User: How can a binder cover a greasy patch ringed by charges without stranding polar groups away from water? The target is a helix-turn-helix domain-containing protein from Bacillota.

Target sequence: MSVAKEIKTYLTANDIKQKWLANKIGIDCDKLSQSLNDKRKLDTEEFAKITIALNVPADTFIKKRDSD

Starting minibinder: MVERAIDALRDFIEAVRARDPRRARRALRRFRRAARRLLRSPEVSPELRRVVDSILRSFRELPFYSPRDRILLAAAAIYQLRDAA

The two are predicted to dock like this:
């Protein structure tokens, strides 16, 4: 599962709105939606800001290889 | 205070991009050393301590991640250290 999918799953599981997250990290909500649906590449800066806004370790969204 | 740790993380990212595993291992050792120094410092805030501990824990699993995911983790660590400093 991609990092983008892991983040999207986390938001849904914790009832966190994508609009809220986009505002918190200072990017356009449509751009965040595109990144979380793998329509736009999620860059390192965006990833880092997401982890800070959600106050979670970055490895929360990183799966080990072959974990499935 | 966090500059040594950040410099090591930057070197680690460059080494991973260059597919240079010896350089990456050296950079990771430098990072761990700098991070442990921060944890010993009485002037480090509880927030920075928590961030450093969290990064060290996640970095124990680095060999099990893809090169791209290692870069994501290291880049996130740089931003988290700056934010907490």
């Amino acid at each position: 599962m991609s990092v983008a999918k892991e983040i999207k799953t986390y938001l849904t599981a914790n009832d966190i709105k994508q609009k809220w997250l986009a505002n918190k990290i200072g990017i356009d909500c449509d751009k965040l939606s595109q990144s979380l649906n793998d329509k736009r590449k999620l860059d390192t800066e965006e990833f880092a800001k997401i982890t800070i806004a959600l106050n979670v370790p970055a490895d929360t969204f990183i799966k080990k290889r072959d974990s499935d | 205070m966090v500059e040594r740790a950040i410099d090591a993380l930057r070197d680690f990212i460059e080494a991973v991009r260059a597919r240079d595993p010896r350089r990456a291992r050296r950079a990771l050792r430098r990072f761990r050393r700098a991070a442990r120094r921060l944890l010993r410092s009485p002037e480090v805030s509880p927030e920075l301590r928590r961030v450093v501990d969290s990064i060290l824990r996640s970095f124990r699993e680095l060999p099990f991640y893809s090169p791209r995911d290692r870069i994501l983790l290291a880049a996130a660590a740089i931003y988290q250290l700056r934010d907490a400093a």

Advisor: It must match both shape and polarity. All structures and binding changes here are computed predictions, not observations. Residues are the binder's unless marked as the target's.

User: What does F64D/D83E do?

Advisor: F64 in helix 3 rests on target K64, and D83 in helix 4 on target I52. The pair is expected to reduce affinity. E83 keeps its contact while D64 only grazes the target, so lost ring packing may be responsible.

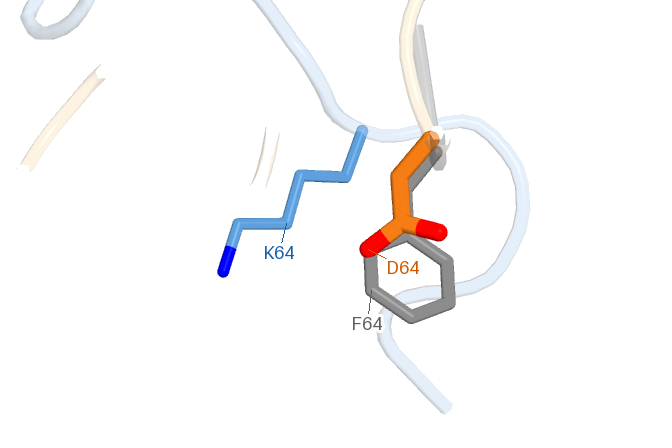
F64D beside target K64, with the old side chain gray, the new orange and target residues blue. Here and below, any dashes link polar atoms that lie close in one sampled model; the text goes by what most predictions agree on, which may be fewer bonds.

User: And S58D/I71M?

Advisor: S58 in helix 3 meets target D59; I71 in helix 4 skims target T44. This is expected to reduce affinity sharply. No reliable pose emerges, though repulsion between aspartates is plausible.

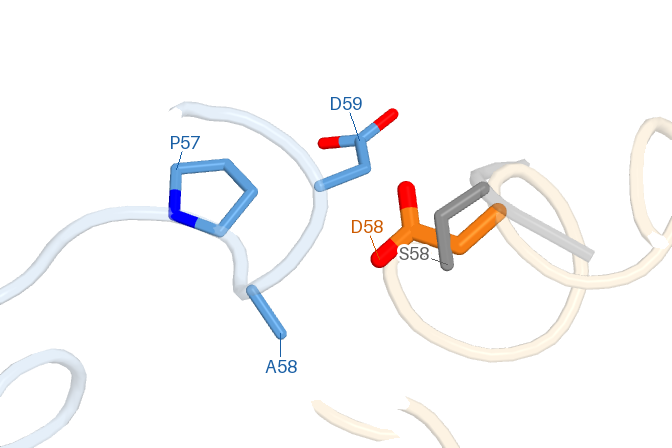
S58D near target P57, A58 and D59.

User: What about Q80S/D83I?

Advisor: Both helix 4 residues touch target I52, and Q80 hydrogen-bonds to target T51. These replacements are expected to reduce affinity greatly. I83 retains its contact, but serine, probably too short, loses the bond.

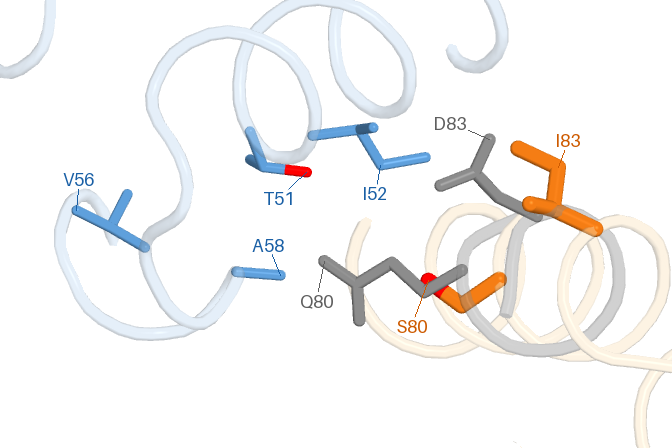
Q80S/D83I with target T51 and I52.

User: E61R/A76G?

Advisor: E61 in helix 3 forms a salt bridge with target K64; A76 in helix 4 sits against target F47 and A48. A large reduction in affinity is expected. The pose is uncertain, but arginine could repel the lysine, and glycine could loosen the helix.

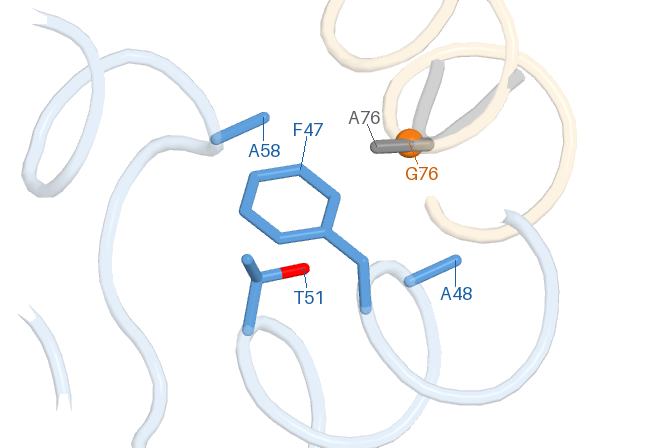
A76G facing target F47 and A48.

User: Suppose A76G comes as F64L/A76G?

Advisor: That alters the ring on target K64 and the methyl on target F47 and A48. It too is expected to reduce affinity greatly, with no dependable pose. The shared glycine is suspect, though never tested alone.

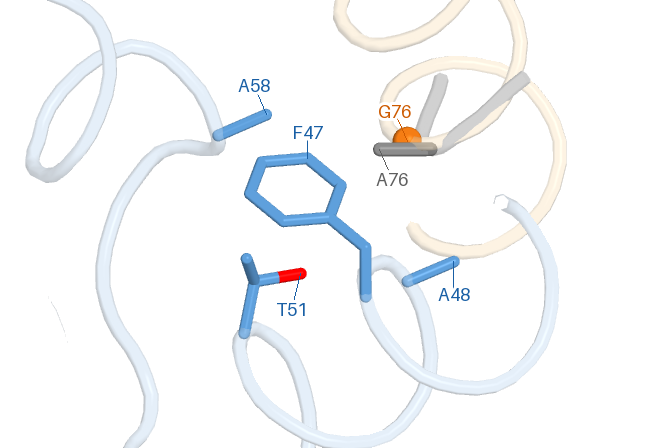
A76G amid target F47, A48, T51 and A58.

User: How does Y65L/R68F fare?

Advisor: Loop residue Y65 lies along target I62, K63 and K64. R68 in helix 4 hydrogen-bonds to the backbone of target L42, near target K41's like charge. Affinity is expected to stay about the same, so the start remains the running best. L65 still covers target I62 and K64, while F68 loses the bond. Reduced repulsion and a new Q80 bond to target V56's backbone may compensate.

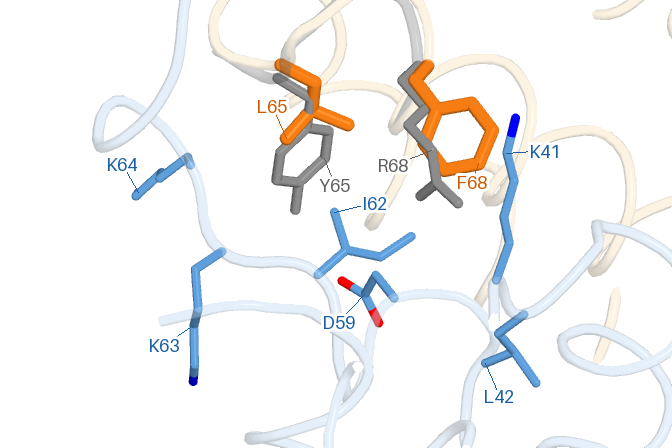
Y65L/R68F with target K41, L42, I62 and K64.

User: And Y65H/Y79K?

Advisor: Y65 lines the target's I62 to K64 loop; Y79 in helix 4 covers target E45 and A48. This step is expected to reduce affinity steeply. Without a trustworthy pose, lost nonpolar packing is only a guess.

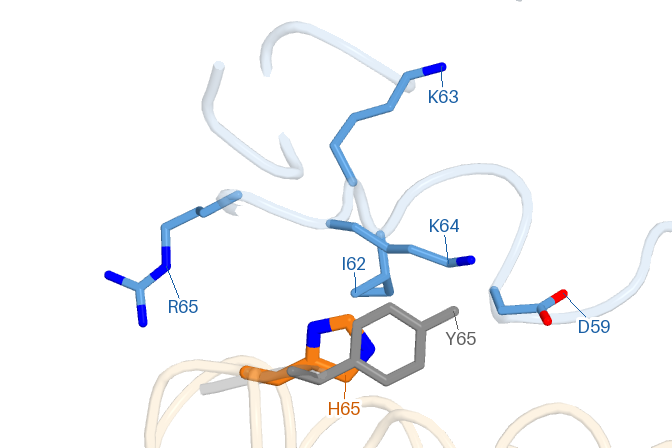
Y65H beside target I62, K63 and K64.

User: What happens with L73I/Q80A?

Advisor: L73 in helix 4 contacts target A58, D59 and I62, while Q80 bonds to target T51. The combination is expected to reduce affinity greatly. Its placement is unresolved, but alanine cannot make that bond, and isoleucine's branching may fit poorly.

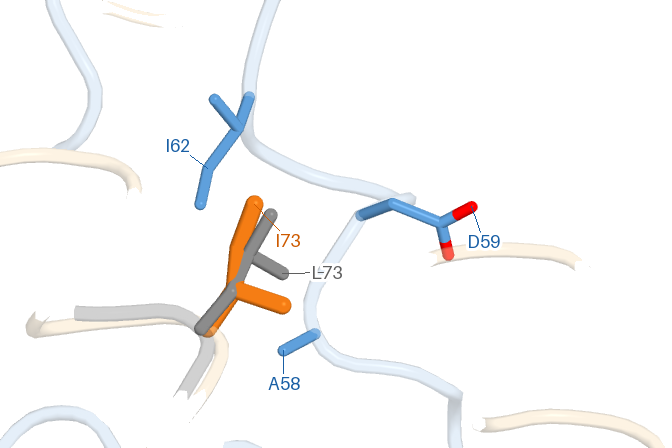
L73I against target A58, D59 and I62.

User: L72V/D83N?

Advisor: L72 in helix 4 nestles among target V3, T44 and F47; D83 meets target I52. This is expected to reduce affinity. N83 keeps its contact, V72 trades target V3 and T44 for target I62, and R68 loses its backbone bond. Valine probably lacks the reach.

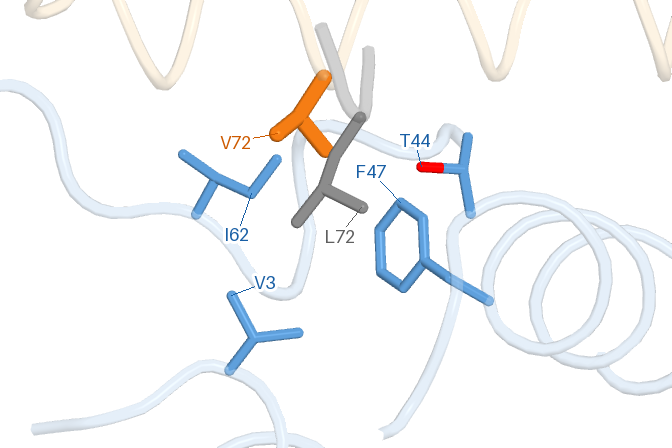
L72V among target V3, T44, F47 and I62.

User: What of S66R/Q80N?

Advisor: S66 in the loop brushes target R65, and Q80 bonds to target T51. Reduced affinity is expected. R66 stays peripheral, while N80 touches target I52 without the bond, perhaps because its amide falls one carbon short.

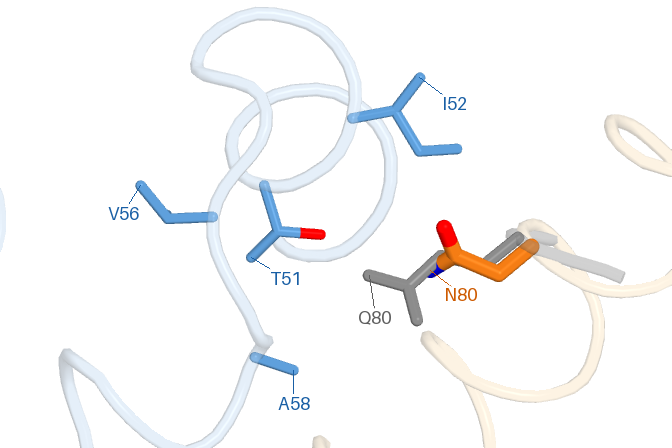
Q80N near target T51 and I52.

User: And Y65Q/L72I?

Advisor: Y65 lies on the target's loop, and L72 on target V3, T44 and F47. Replacing both is expected to reduce affinity sharply. No convincing pose results; added polarity and altered branching might each disturb packing.

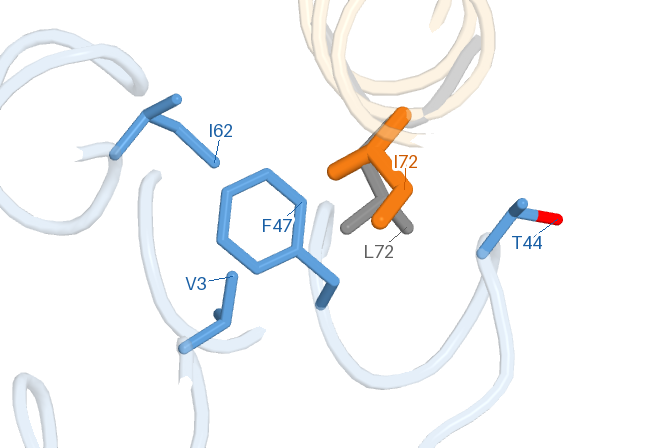
L72I laid onto the earlier pose, with target V3, T44 and F47.

User: How about Y65D/A76W?

Advisor: Y65 contacts that same loop, and A76 faces target F47 and A48. The expected reduction in affinity is large. The geometry is uncertain, but tryptophan may crowd the target's helix, and aspartate offers little packing surface.

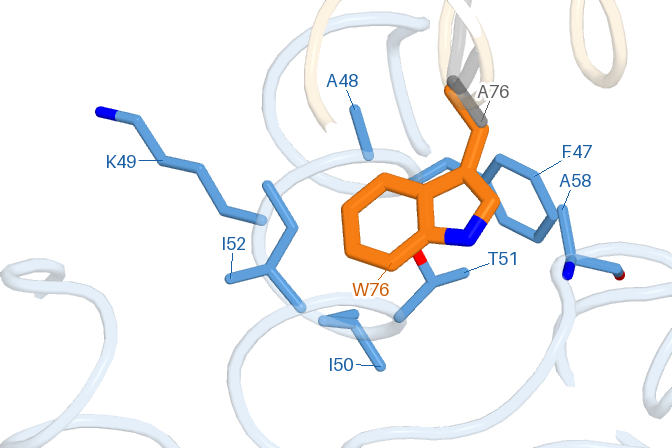
A76W laid onto the earlier pose, with target F47, A48 and T51.

User: What does S58A/Y79L do?

Advisor: S58 touches target D59, and Y79 target E45 and A48. This step is expected to enhance affinity greatly and becomes the running best. A58 keeps its contact, L79 spans target A48, K49 and I52, and Q80 gains a bond to target V56's backbone. A76 and Q80 also reach target A58. Leucine may seat helix 4 better while alanine steadies helix 3, but their contributions cannot be separated.

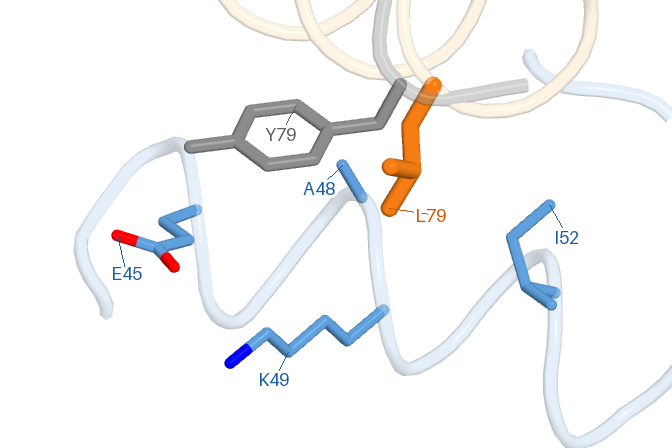
Y79L with target E45, A48, K49 and I52.

User: From there, Y65D/D69P?

Advisor: Y65 lines the target's loop, where D69 of helix 4 also meets target I62. These replacements are expected to reduce affinity greatly. D65 disengages, P69 hardly reaches, and F64 loses its packing and a backbone bond to target R65. Lost bulk and proline's rigidity may unsettle this edge.

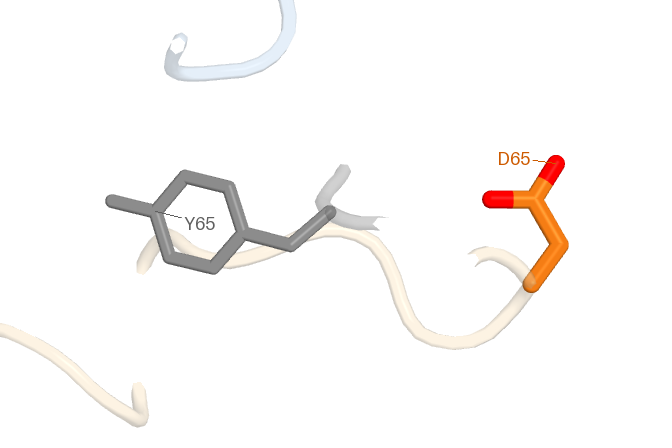
Y65D, with the old binder laid onto the new pose.

User: E61D/A75W?

Advisor: E61 pairs with target K64; A75 in helix 4 grazes target T44 and A48. A steep reduction in affinity is expected. Yet the salt bridge survives, W75 rests on target T44, and L79 merely loses target K49. The contacts leave so large an effect unexplained.

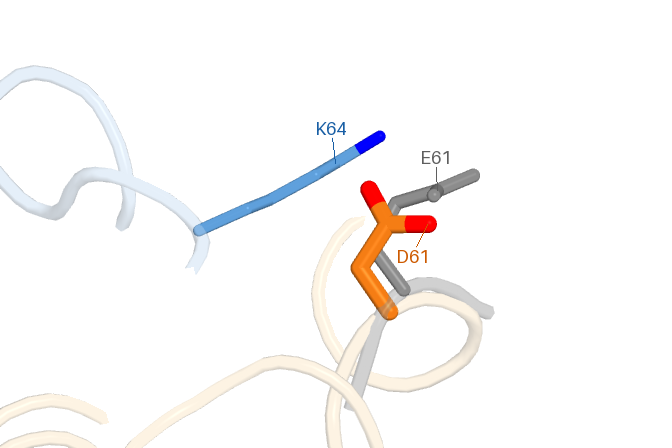
E61D beside target K64.

User: And R17H/D69G?

Advisor: R17 in helix 1 skims target T44, and D69 leans on target I62. The pair is expected to reduce affinity. Both contacts fade, and glycine may also make helix 4 floppier.

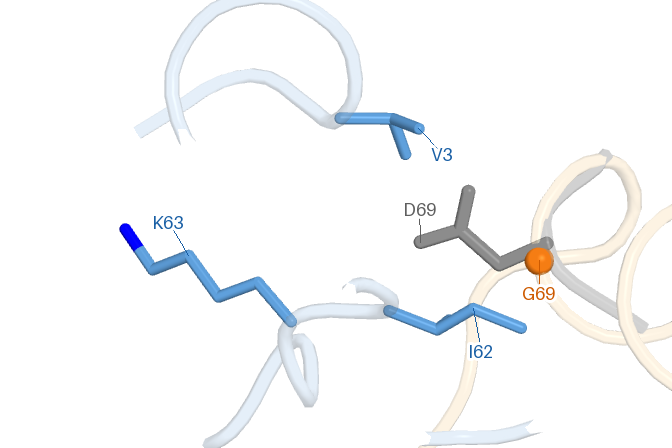
D69G near target V3, I62 and K63.

User: What about A58Y/Q80I?

Advisor: A58 touches target D59, while Q80 bonds to target T51 and V56. This is expected to reduce affinity greatly. Y58 adds contact with target A58, and R57 pairs with target D59, but I80 forms neither bond, and R68, L72 and A76 lose contacts. Helix 4 may be sitting less snugly.

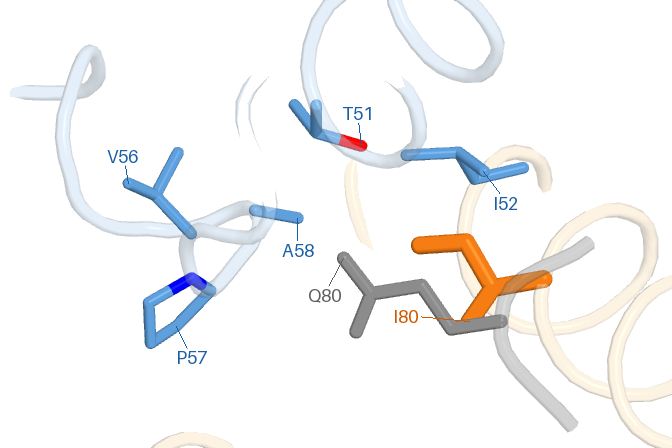
Q80I with target T51, I52 and V56.

User: How does D7R/D83E fare?

Advisor: D7 in helix 1 has no lasting target contact; D83 meets target I52. The step is expected to enhance affinity and is carried forward. Contacts are unchanged and offer no explanation, though both new residues generally favor helices more than aspartate does.

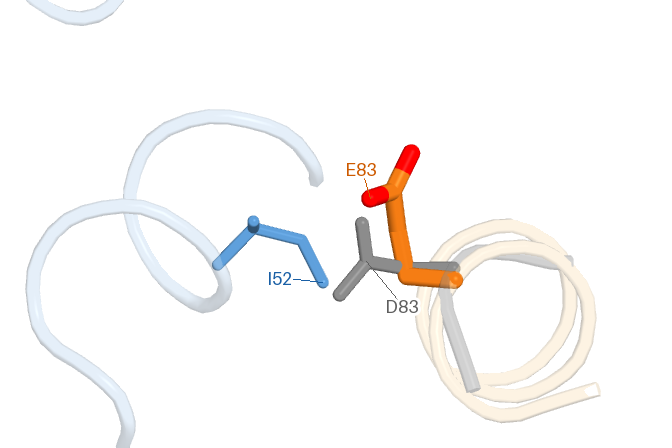
D83E beside target I52.

User: Which design is best overall?

Advisor: The one carrying D7R/S58A/Y79L/D83E, which together are expected to enhance affinity greatly over the start, with a confidently predicted interface.

Final sequence: MVERAIRALRDFIEAVRARDPRRARRALRRFRRAARRLLRSPEVSPELRRVVDSILRAFRELPFYSPRDRILLAAAAILQLREAA

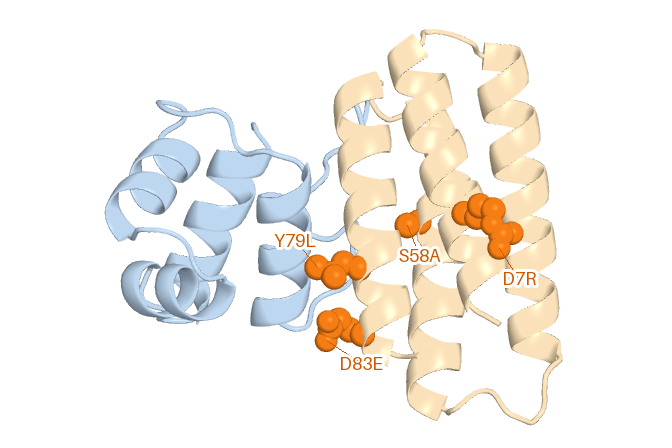
The final complex, target pale blue and binder pale orange, with side chains that differ from the start as orange spheres.

User: So what does this target want?

Advisor: The predictions favor a helix presenting leucines at 72, 73 and 79 and a small alanine at 76 to the surface around target F47, A48, I52 and I62. Glutamine at 80 supplies the reach to hydrogen-bond with target T51 and V56. At the rim, they favor alanine at 58, glutamate at 61 opposite target K64, glutamate at 83, and sizeable, largely nonpolar side chains at 64 and 65.

Because replacements come in pairs, individual cautions are inferences: avoid glycine or proline in helix 4, tryptophan at 75 or 76, beta-branching at 72 or 73, aspartate at 58, 64 or 65, and shorter or nonpolar residues at 80.